An aspartate on a helix of the target, an ester cyclase from Actinomycetospora, offers a negative charge to a nanobody binder. Nearby lie small alanines, a strand bearing a tyrosine, and a glycine-rich loop.

Target sequence: MTEDIEEKARASVEAFNRGDWDAVRATLAPGYIYEETGTNERYEGPDAVIAALQDWKTAFPDATGEIVRIATCGETSILEIVWHGTHFGPIDTGAGVLPPSGRAGSFWAVMWQEWDDGLLVHERHHIDLLTMLANIGAVPAPA

Starting nanobody: DVQLQASGGGSVQAGGSLRLSCVASQNPSDFSSVGWYRQVPGSQRERVALIKHGTPVSAGSVEGRFTISRDNAKNSIYLQMNNLKPEDSAVYYCRAIDSTLYWGQGTQVTVSS

Predicted complex (target, then binder):
């Protein structure tokens, strides 16, 4: 079971990349919790989490995660990922919206994942939100 | 040009129920997200419940007590609020989003203990 956590983590990212929501759902425990830093978003349950991931695909229809490194320890996996995408759709910021900019870019992220019996039970997704916003022109690029 | 008209607020004792309604000027399914936010004085607006890509999503503080729904034939979005608590007192806003963010006028909900 623990030996295939890396394979499951890779398969989950690949499923997201191709927009295969049935495959994504198959990896998620019924009580799955997904958190994003930077955006301060938290979602509970597979349905709510998939809707949140679909928001990212709305903003960046070509969103693709490139896994740079995976580490595992027990039932924990840690992924270093570069997200690639083109900002072709709106981004819902809660109190506002960022209209599509048409700009392409990449940003780094780290996913801390906890597994139980082969199902993902928790993920904290640490995203470089400043780089993402700078890529699309929502904030000034760092000097 | 999108308009949202919210109604159904009022005063109720704790444990009571209210149903909020929002009539949109177009089919709610045209938006990636429709739903409700709320605000108490001195705080930021907070998400209450949305239909996001066809899926209802509720804030943890209202989970199990509030149900969001829509009726596309009537261009309407509803929030059924059950087992209301004093901390649910706020101005409730209907919200829709596509490439533009649209807000309805707020409707006051007051829950007395």
């Amino acid at each position: 079971m623990t030996e295939d956590i890396e394979e499951k983590a890779r398969a989950s990212v690949e499923a997201f990349n191709r927009g295969d929501w049935d495959a994504v759902r198959a990896t998620l425990a019924p009580g799955y919790i997904y958190e994003e830093t930077g955006t301060n978003e938290r979602y509970e349950g597979p349905d709510a989490v998939i809707a949140a991931l679909q928001d990212w695909k709305t903003a960046f229809p070509d969103a693709t995660g490139e896994i740079v490194r995976i580490a595992t320890c027990g039932e924990t996996s840690i992924l270093e990922i570069v997200w690639h995408g083109t900002h072709f759709g709106p981004i819902d910021t809660g109190a506002g919206v960022l209209p599509p900019s048409g700009r392409a870019g990449s940003f780094w992220a780290v996913m801390w994942q906890e597994w139980d019996d082969g199902l993902l039970v928790h993920e904290r997704h640490h995203i470089d939100l400043l780089t993402m916003l700078a890529n699309i022109g929502a904030v000034p690029a760092p000097a | 040009d999108v308009q949202l008209q919210a109604s159904g607020g009022g005063s109720v004792q704790a444990g009571g129920s209210l149903r909020l309604s929002c009539v949109a000027s177009q089919n709610p399914s045209d938006f990636s997200s429709v739903g409700w936010y709320r605000q108490v004085p001195g705080s930021q607006r907070e998400r209450v419940a949305l239909i996001k890509h066809g899926t209802p999503v509720s804030a943890g503080s209202v989970e199990g007590r509030f149900t969001i729904s829509r009726d596309n034939a009537k261009n309407s979005i509803y929030l059924q609020m059950n087992n209301l608590k004093p901390e649910d007192s706020a101005v409730y806003y209907c919200r829709a989003i596509d490439s533009t963010l649209y807000w309805g006028q707020g409707t006051q909900v007051t829950v007395s203990s």

Numbering runs sequentially along each chain, not by an antibody scheme. All structures and outcomes here are computed rather than measured, so each verdict on binding is a prediction from a modelled interface.

That aspartate, D55, initially meets K52 and H53 of the binder's CDR2 loop, while R95, I97 and L101 of CDR3 meet the glycine-rich loop. Each candidate is made from and compared with the template, the best design so far.

## Candidate 1

What does H53E/D98I do across CDR2 and CDR3?

Prediction: The modelled interaction gets much weaker. Binder H53 lay against target Q54 and hydrogen-bonded to D55, whereas D98 only grazed the target. The candidate has no reliable pose. Glutamate may repel D55, but neither replacement is isolated.

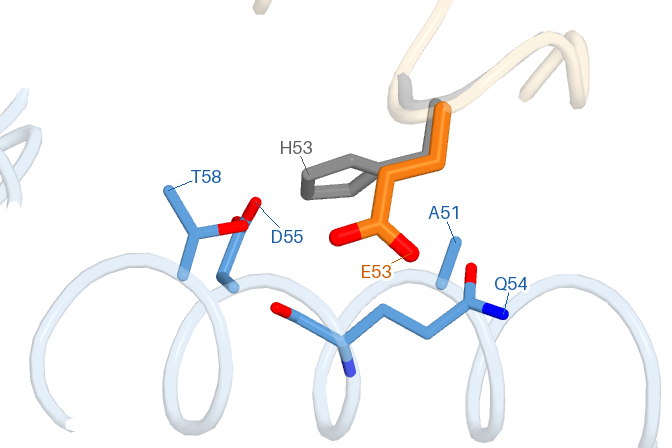
H53E laid onto the template's pose, old side chain gray and new orange, with target A51, Q54, D55 and T58 in blue. Only one of the repeated predictions is pictured each time, with dashes for its possible hydrogen bonds; the text follows the consensus of the predictions, so the two can differ.

## Candidate 2

How does CDR3 take S99A/L101Y?

Prediction: This pair comes out far behind and cannot be placed with confidence. Binder L101 rested on target G96 and V97, while S99 made little contact. Tyrosine may be too bulky there, though the alanine could also matter.

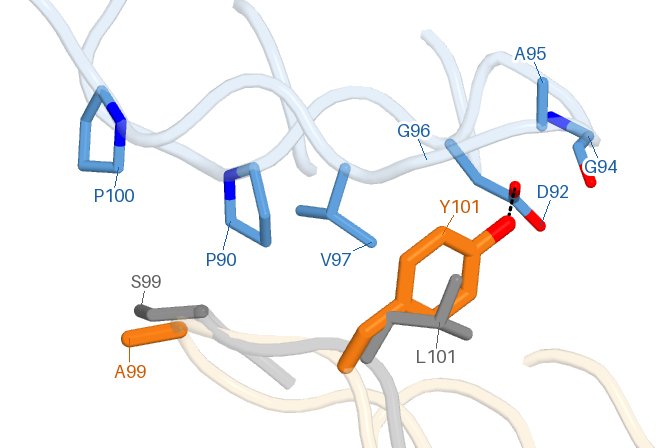
S99A/L101Y with target P90, G96, V97 and neighbouring residues.

## Candidate 3

What follows from K52S in CDR2?

Prediction: It is predicted to be very damaging. Binder K52 pressed against target A51 and formed a salt bridge with D55. No dependable pose remains, plausibly because short, neutral serine supplies neither the reach nor the charge.

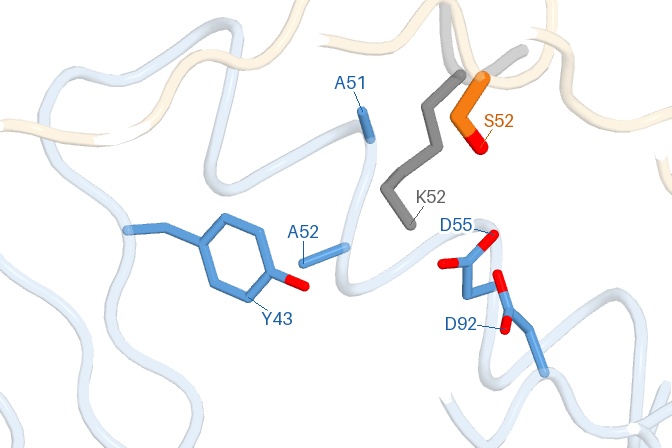
K52S laid onto the template's pose, with target Y43, A51 and D55.

## Candidate 4

Where does I97Q/S99V in CDR3 land?

Prediction: Far behind, with its placement uncertain. Binder I97 lay against target D92 and V97, and polar glutamine may suit that surface poorly. The share of the peripheral valine replacement is unknown.

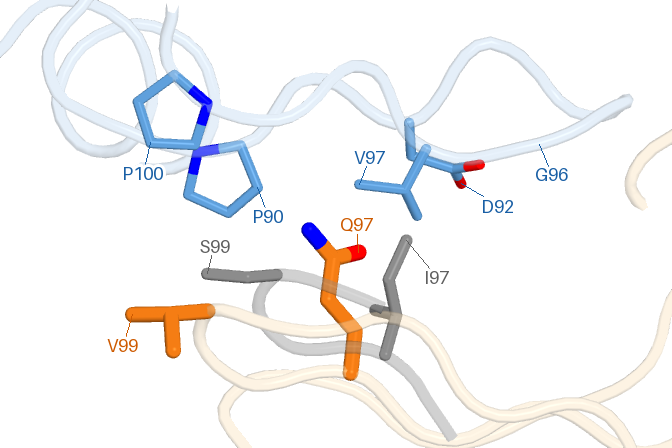
I97Q/S99V with target P90, D92, V97 and P100.

## Candidate 5

What about I97K alone?

Prediction: The modelled interaction weakens sharply, and no clear pose emerges. Lysine could in principle pair with target D92, but the result suggests that isoleucine's nonpolar contact with target V97 is worth more.

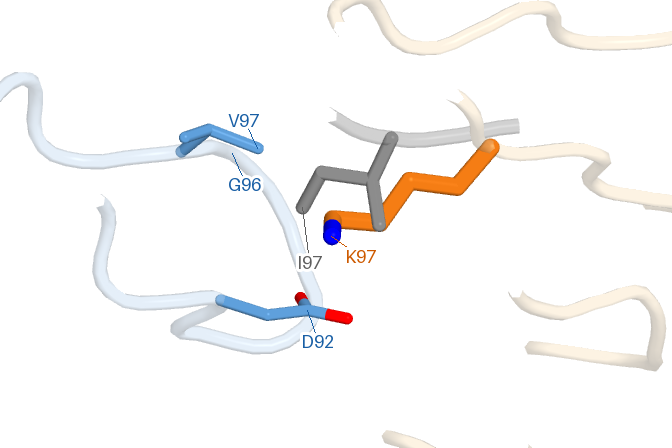
I97K with target D92, G96 and V97.

## Candidate 6

How does the charge-preserving pair K52R/D98E fare?

Prediction: It falls far behind. Arginine could inherit the lysine's salt bridge to target D55, and binder D98 was hardly engaged. Without a trustworthy pose, the contacts do not explain the loss.

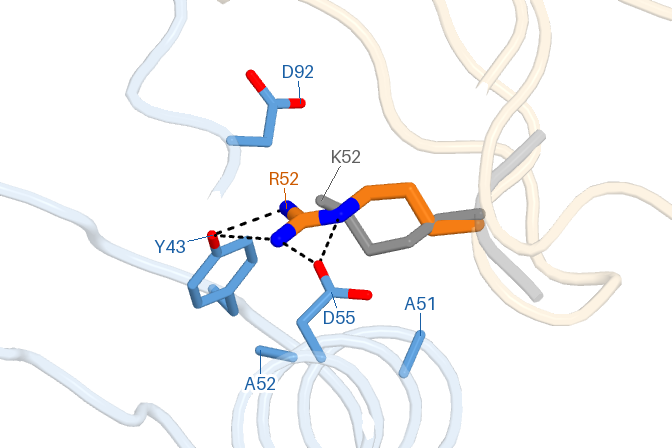
K52R with target Y43, A51 and D55.

## Candidate 7

What does S99W do in CDR3?

Prediction: It is predicted to be damaging, though less so than the earlier replacements. Serine only brushed target P90, V97, P99 and P100. Tryptophan may crowd this edge, but its position is unresolved.

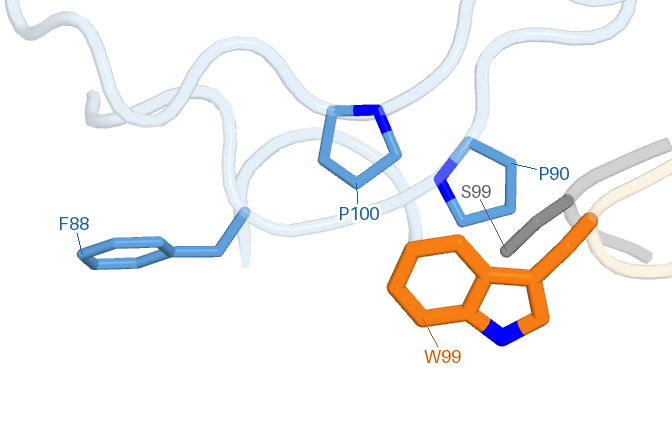
S99W with target F88, P90 and P100.

## Candidate 8

How does K52H/S99G compare?

Prediction: The modelled interaction is much weaker, with no settled pose. Histidine, shorter and mostly neutral, is unlikely to reproduce lysine's salt bridge to target D55. Glycine may also loosen CDR3.

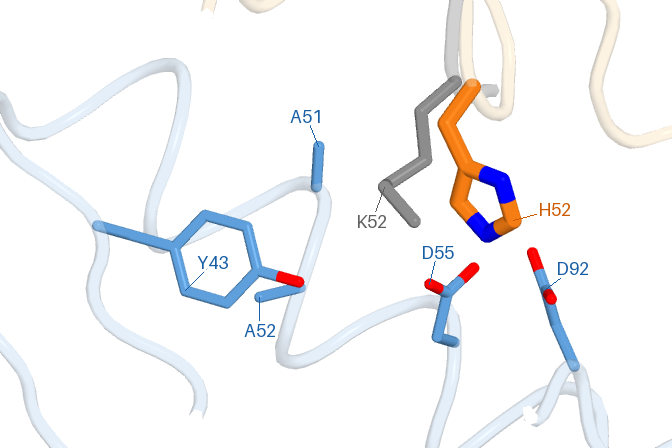
K52H laid onto the template's pose, with target Y43, A51 and D55.

## Candidate 9

What happens with H53R/I97F?

Prediction: The pair comes out ahead and becomes the template. Binder R53 trades histidine's hydrogen bonds to target D55 for a salt bridge, keeps contact with Q54, reaches A51 and hydrogen-bonds to T58. Binder F97 retains target D92 and V97 and adds P90, whose ring is a good partner for an aromatic side chain.

Elsewhere, binder T55 gains target A48, and binder E63 no longer sits near the like-charged target E44. Either replacement, or both, could account for the gain.

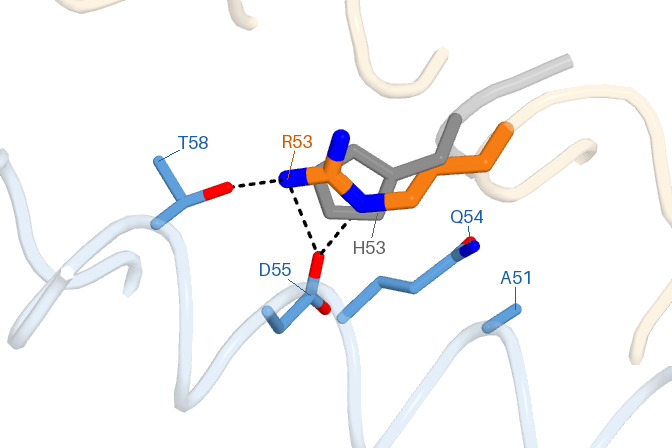
H53R with target A51, Q54, D55 and T58.

## Candidate 10

What is the effect of R53K/D98R?

Prediction: The modelled interaction gets much weaker, and the pose becomes uncertain. Lysine keeps the charge but may not span target D55 and T58 as arginine did. Reversing the charge of binder D98, which only skimmed target P90, could also contribute.

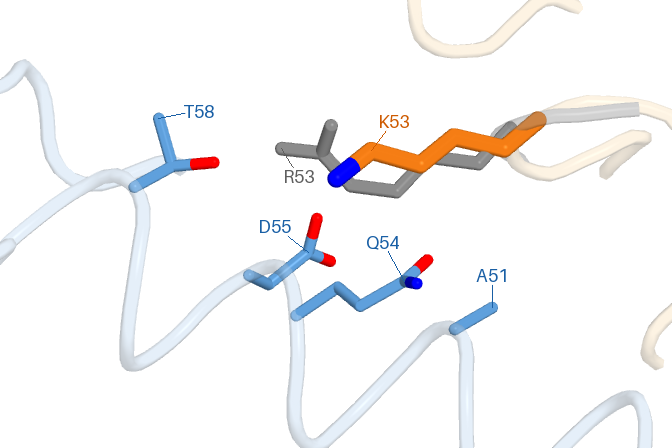
R53K with target A51, Q54, D55 and T58.

## Candidate 11

How does the template respond to T55H/F97N?

Prediction: This candidate trails by a wide margin. Binder T55 in CDR2 sat against target D47 and A48, while F97 covered target P90, D92 and V97. Either patch may be disturbed, but there is no reliable pose to show which.

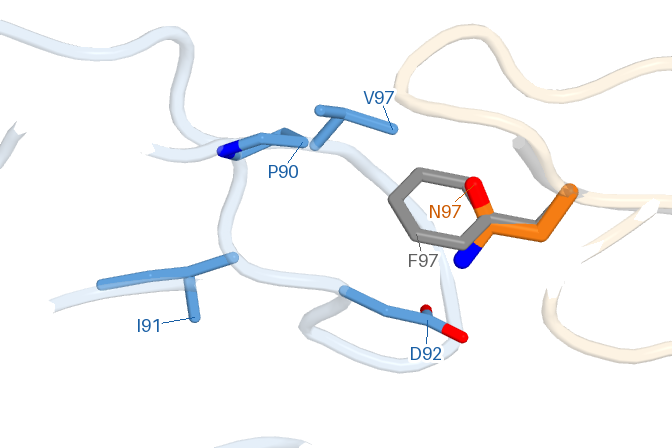
F97N laid onto the template's pose, with target P90, D92 and V97.

## Candidate 12

What does R95T/F97R do within CDR3?

Prediction: It is predicted to be severely damaging, leaving the placement unresolved. Binder R95 formed a salt bridge with target D92 and a hydrogen bond to the G94 backbone. An arginine two positions along apparently cannot make up for losing both R95 and the aromatic ring.

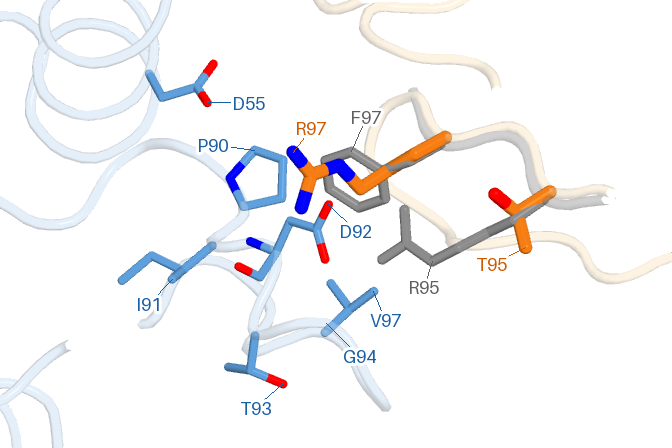
R95T/F97R laid onto the template's pose, with target P90, D92, G94 and V97.

## Candidate 13

Where does V34T/T55V stand?

Prediction: The modelled interaction gets stronger, and both replacements join the template. Binder position 34 in CDR1 has no steady target contact before or after. Valine meets target D47 and A48 just as threonine did. Its nonpolar surface may suit the alanine, but the unchanged contacts do not explain the gain.

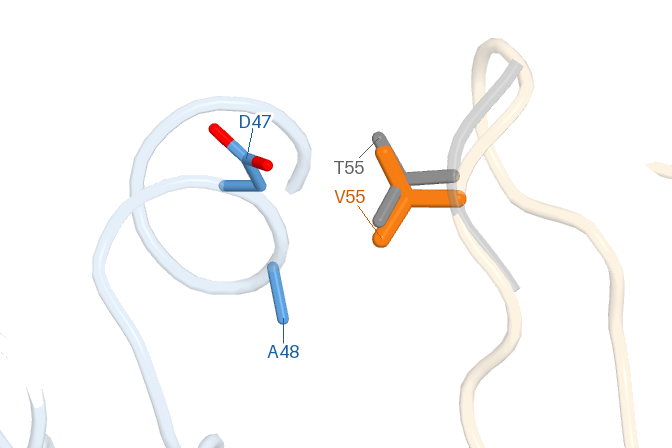
T55V with target D47 and A48.

## Candidate 14

What does F97N do by itself?

Prediction: It comes out far behind, without a credible pose. Small, polar asparagine probably cannot cover target P90, D92 and V97 as the ring did. This replacement could therefore suffice to explain candidate 11.

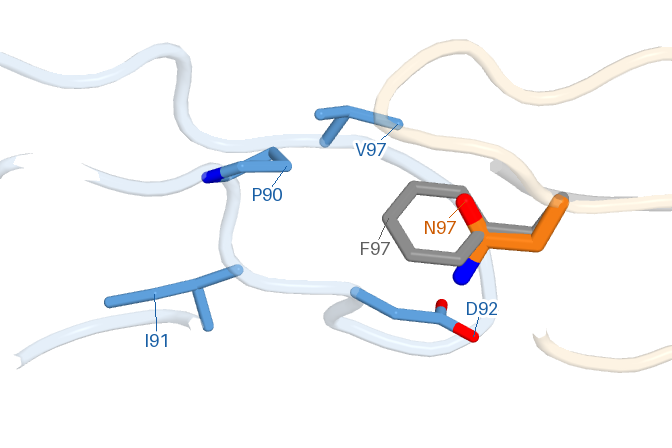
F97N laid onto the template's pose, with target P90, I91, D92 and V97.

## Candidate 15

How does S32Q in CDR1 fare?

Prediction: It is predicted to be advantageous and is carried forward. Serine had no lasting contact, whereas glutamine hydrogen-bonds to target D55, presumably thanks to its extra length. Binder K52 also gains close contact with D55, and R53 adds a hydrogen bond to the backbone of target Q54.

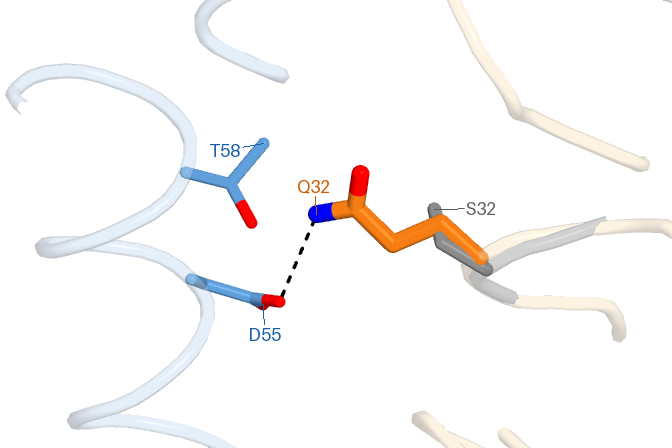
S32Q with target D55 and T58.

## Candidate 16

What comes of K52R/F97T?

Prediction: The modelled interaction weakens greatly. Binder R52 keeps lysine's contacts, including the salt bridge, and adds target A52 and a hydrogen bond to Y43. Binder T97 retains only target V97, losing P90 and D92. That loss may dominate, although K52R also appears in candidate 6 and is never tested alone.

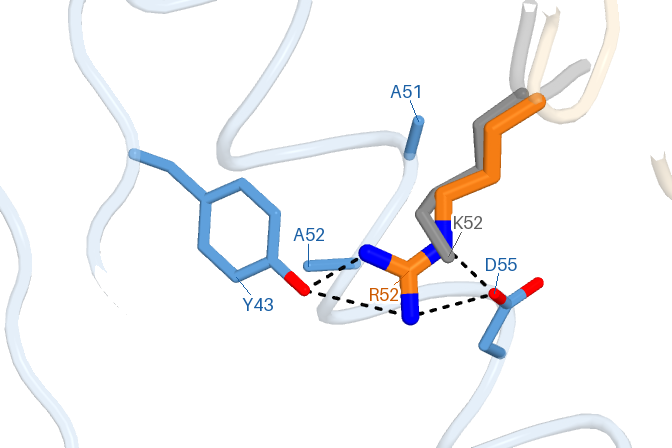
K52R with target Y43, A51, A52 and D55.

## Candidate 17

How does Q32R/L101T compare?

Prediction: It lands far behind the template. Binder R32 leans on target T58 instead of hydrogen-bonding to D55, and T101 only grazes the loop where leucine rested on target G96. Binder K52 and F97 also lose packing against target D55 and P90, respectively. Both patches seem to loosen, so neither replacement can be singled out.

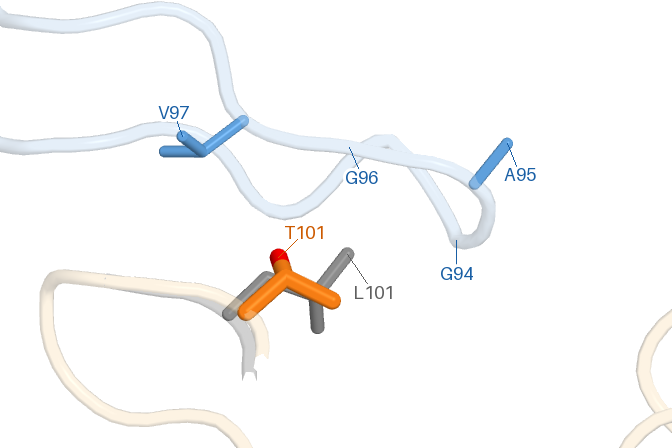
L101T with target G94, A95, G96 and V97.

## The resulting design

Candidate 15 is the best overall. It carries S32Q/V34T/H53R/T55V/I97F, has a confidently modelled interface, and comes out far ahead of the start in the prediction.

Final nanobody: DVQLQASGGGSVQAGGSLRLSCVASQNPSDFQSTGWYRQVPGSQRERVALIKRGVPVSAGSVEGRFTISRDNAKNSIYLQMNNLKPEDSAVYYCRAFDSTLYWGQGTQVTVSS

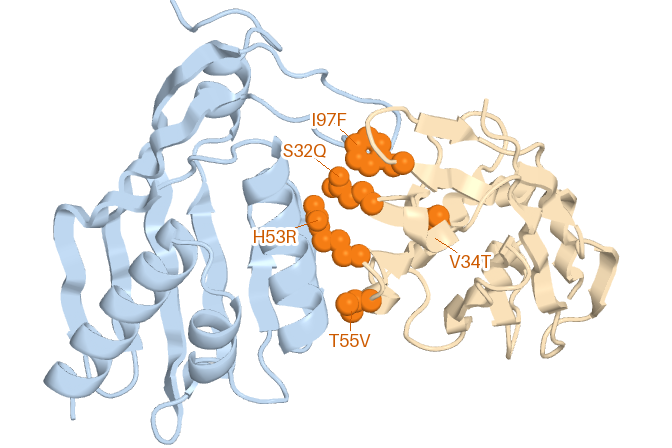
The final complex, target pale blue and binder pale orange, with side chains that differ from the start as orange spheres.

## What this target wants

On the helix, the predictions favor surrounding target D55 with positive charges and hydrogen-bond donors: binder K52, R53 and Q32. Beside these, compact nonpolar valines at binder positions 55 and 57 cover target Y43, D47, A48 and A51.

On the loop, they favor binder R95 against target D92 and G94, a hydrophobic side chain such as phenylalanine at 97 against target P90 and V97, and leucine at 101 against target G96. Framework Y37 touches target G94 and framework R47 pairs with target E41, though neither is varied.

The clearest things to avoid, each tested alone, are serine at binder position 52, lysine or asparagine at 97, and tryptophan at 99. Paired replacements also caution against an acid at 53, against altering R95 or L101, and against treating lysine and arginine as interchangeable.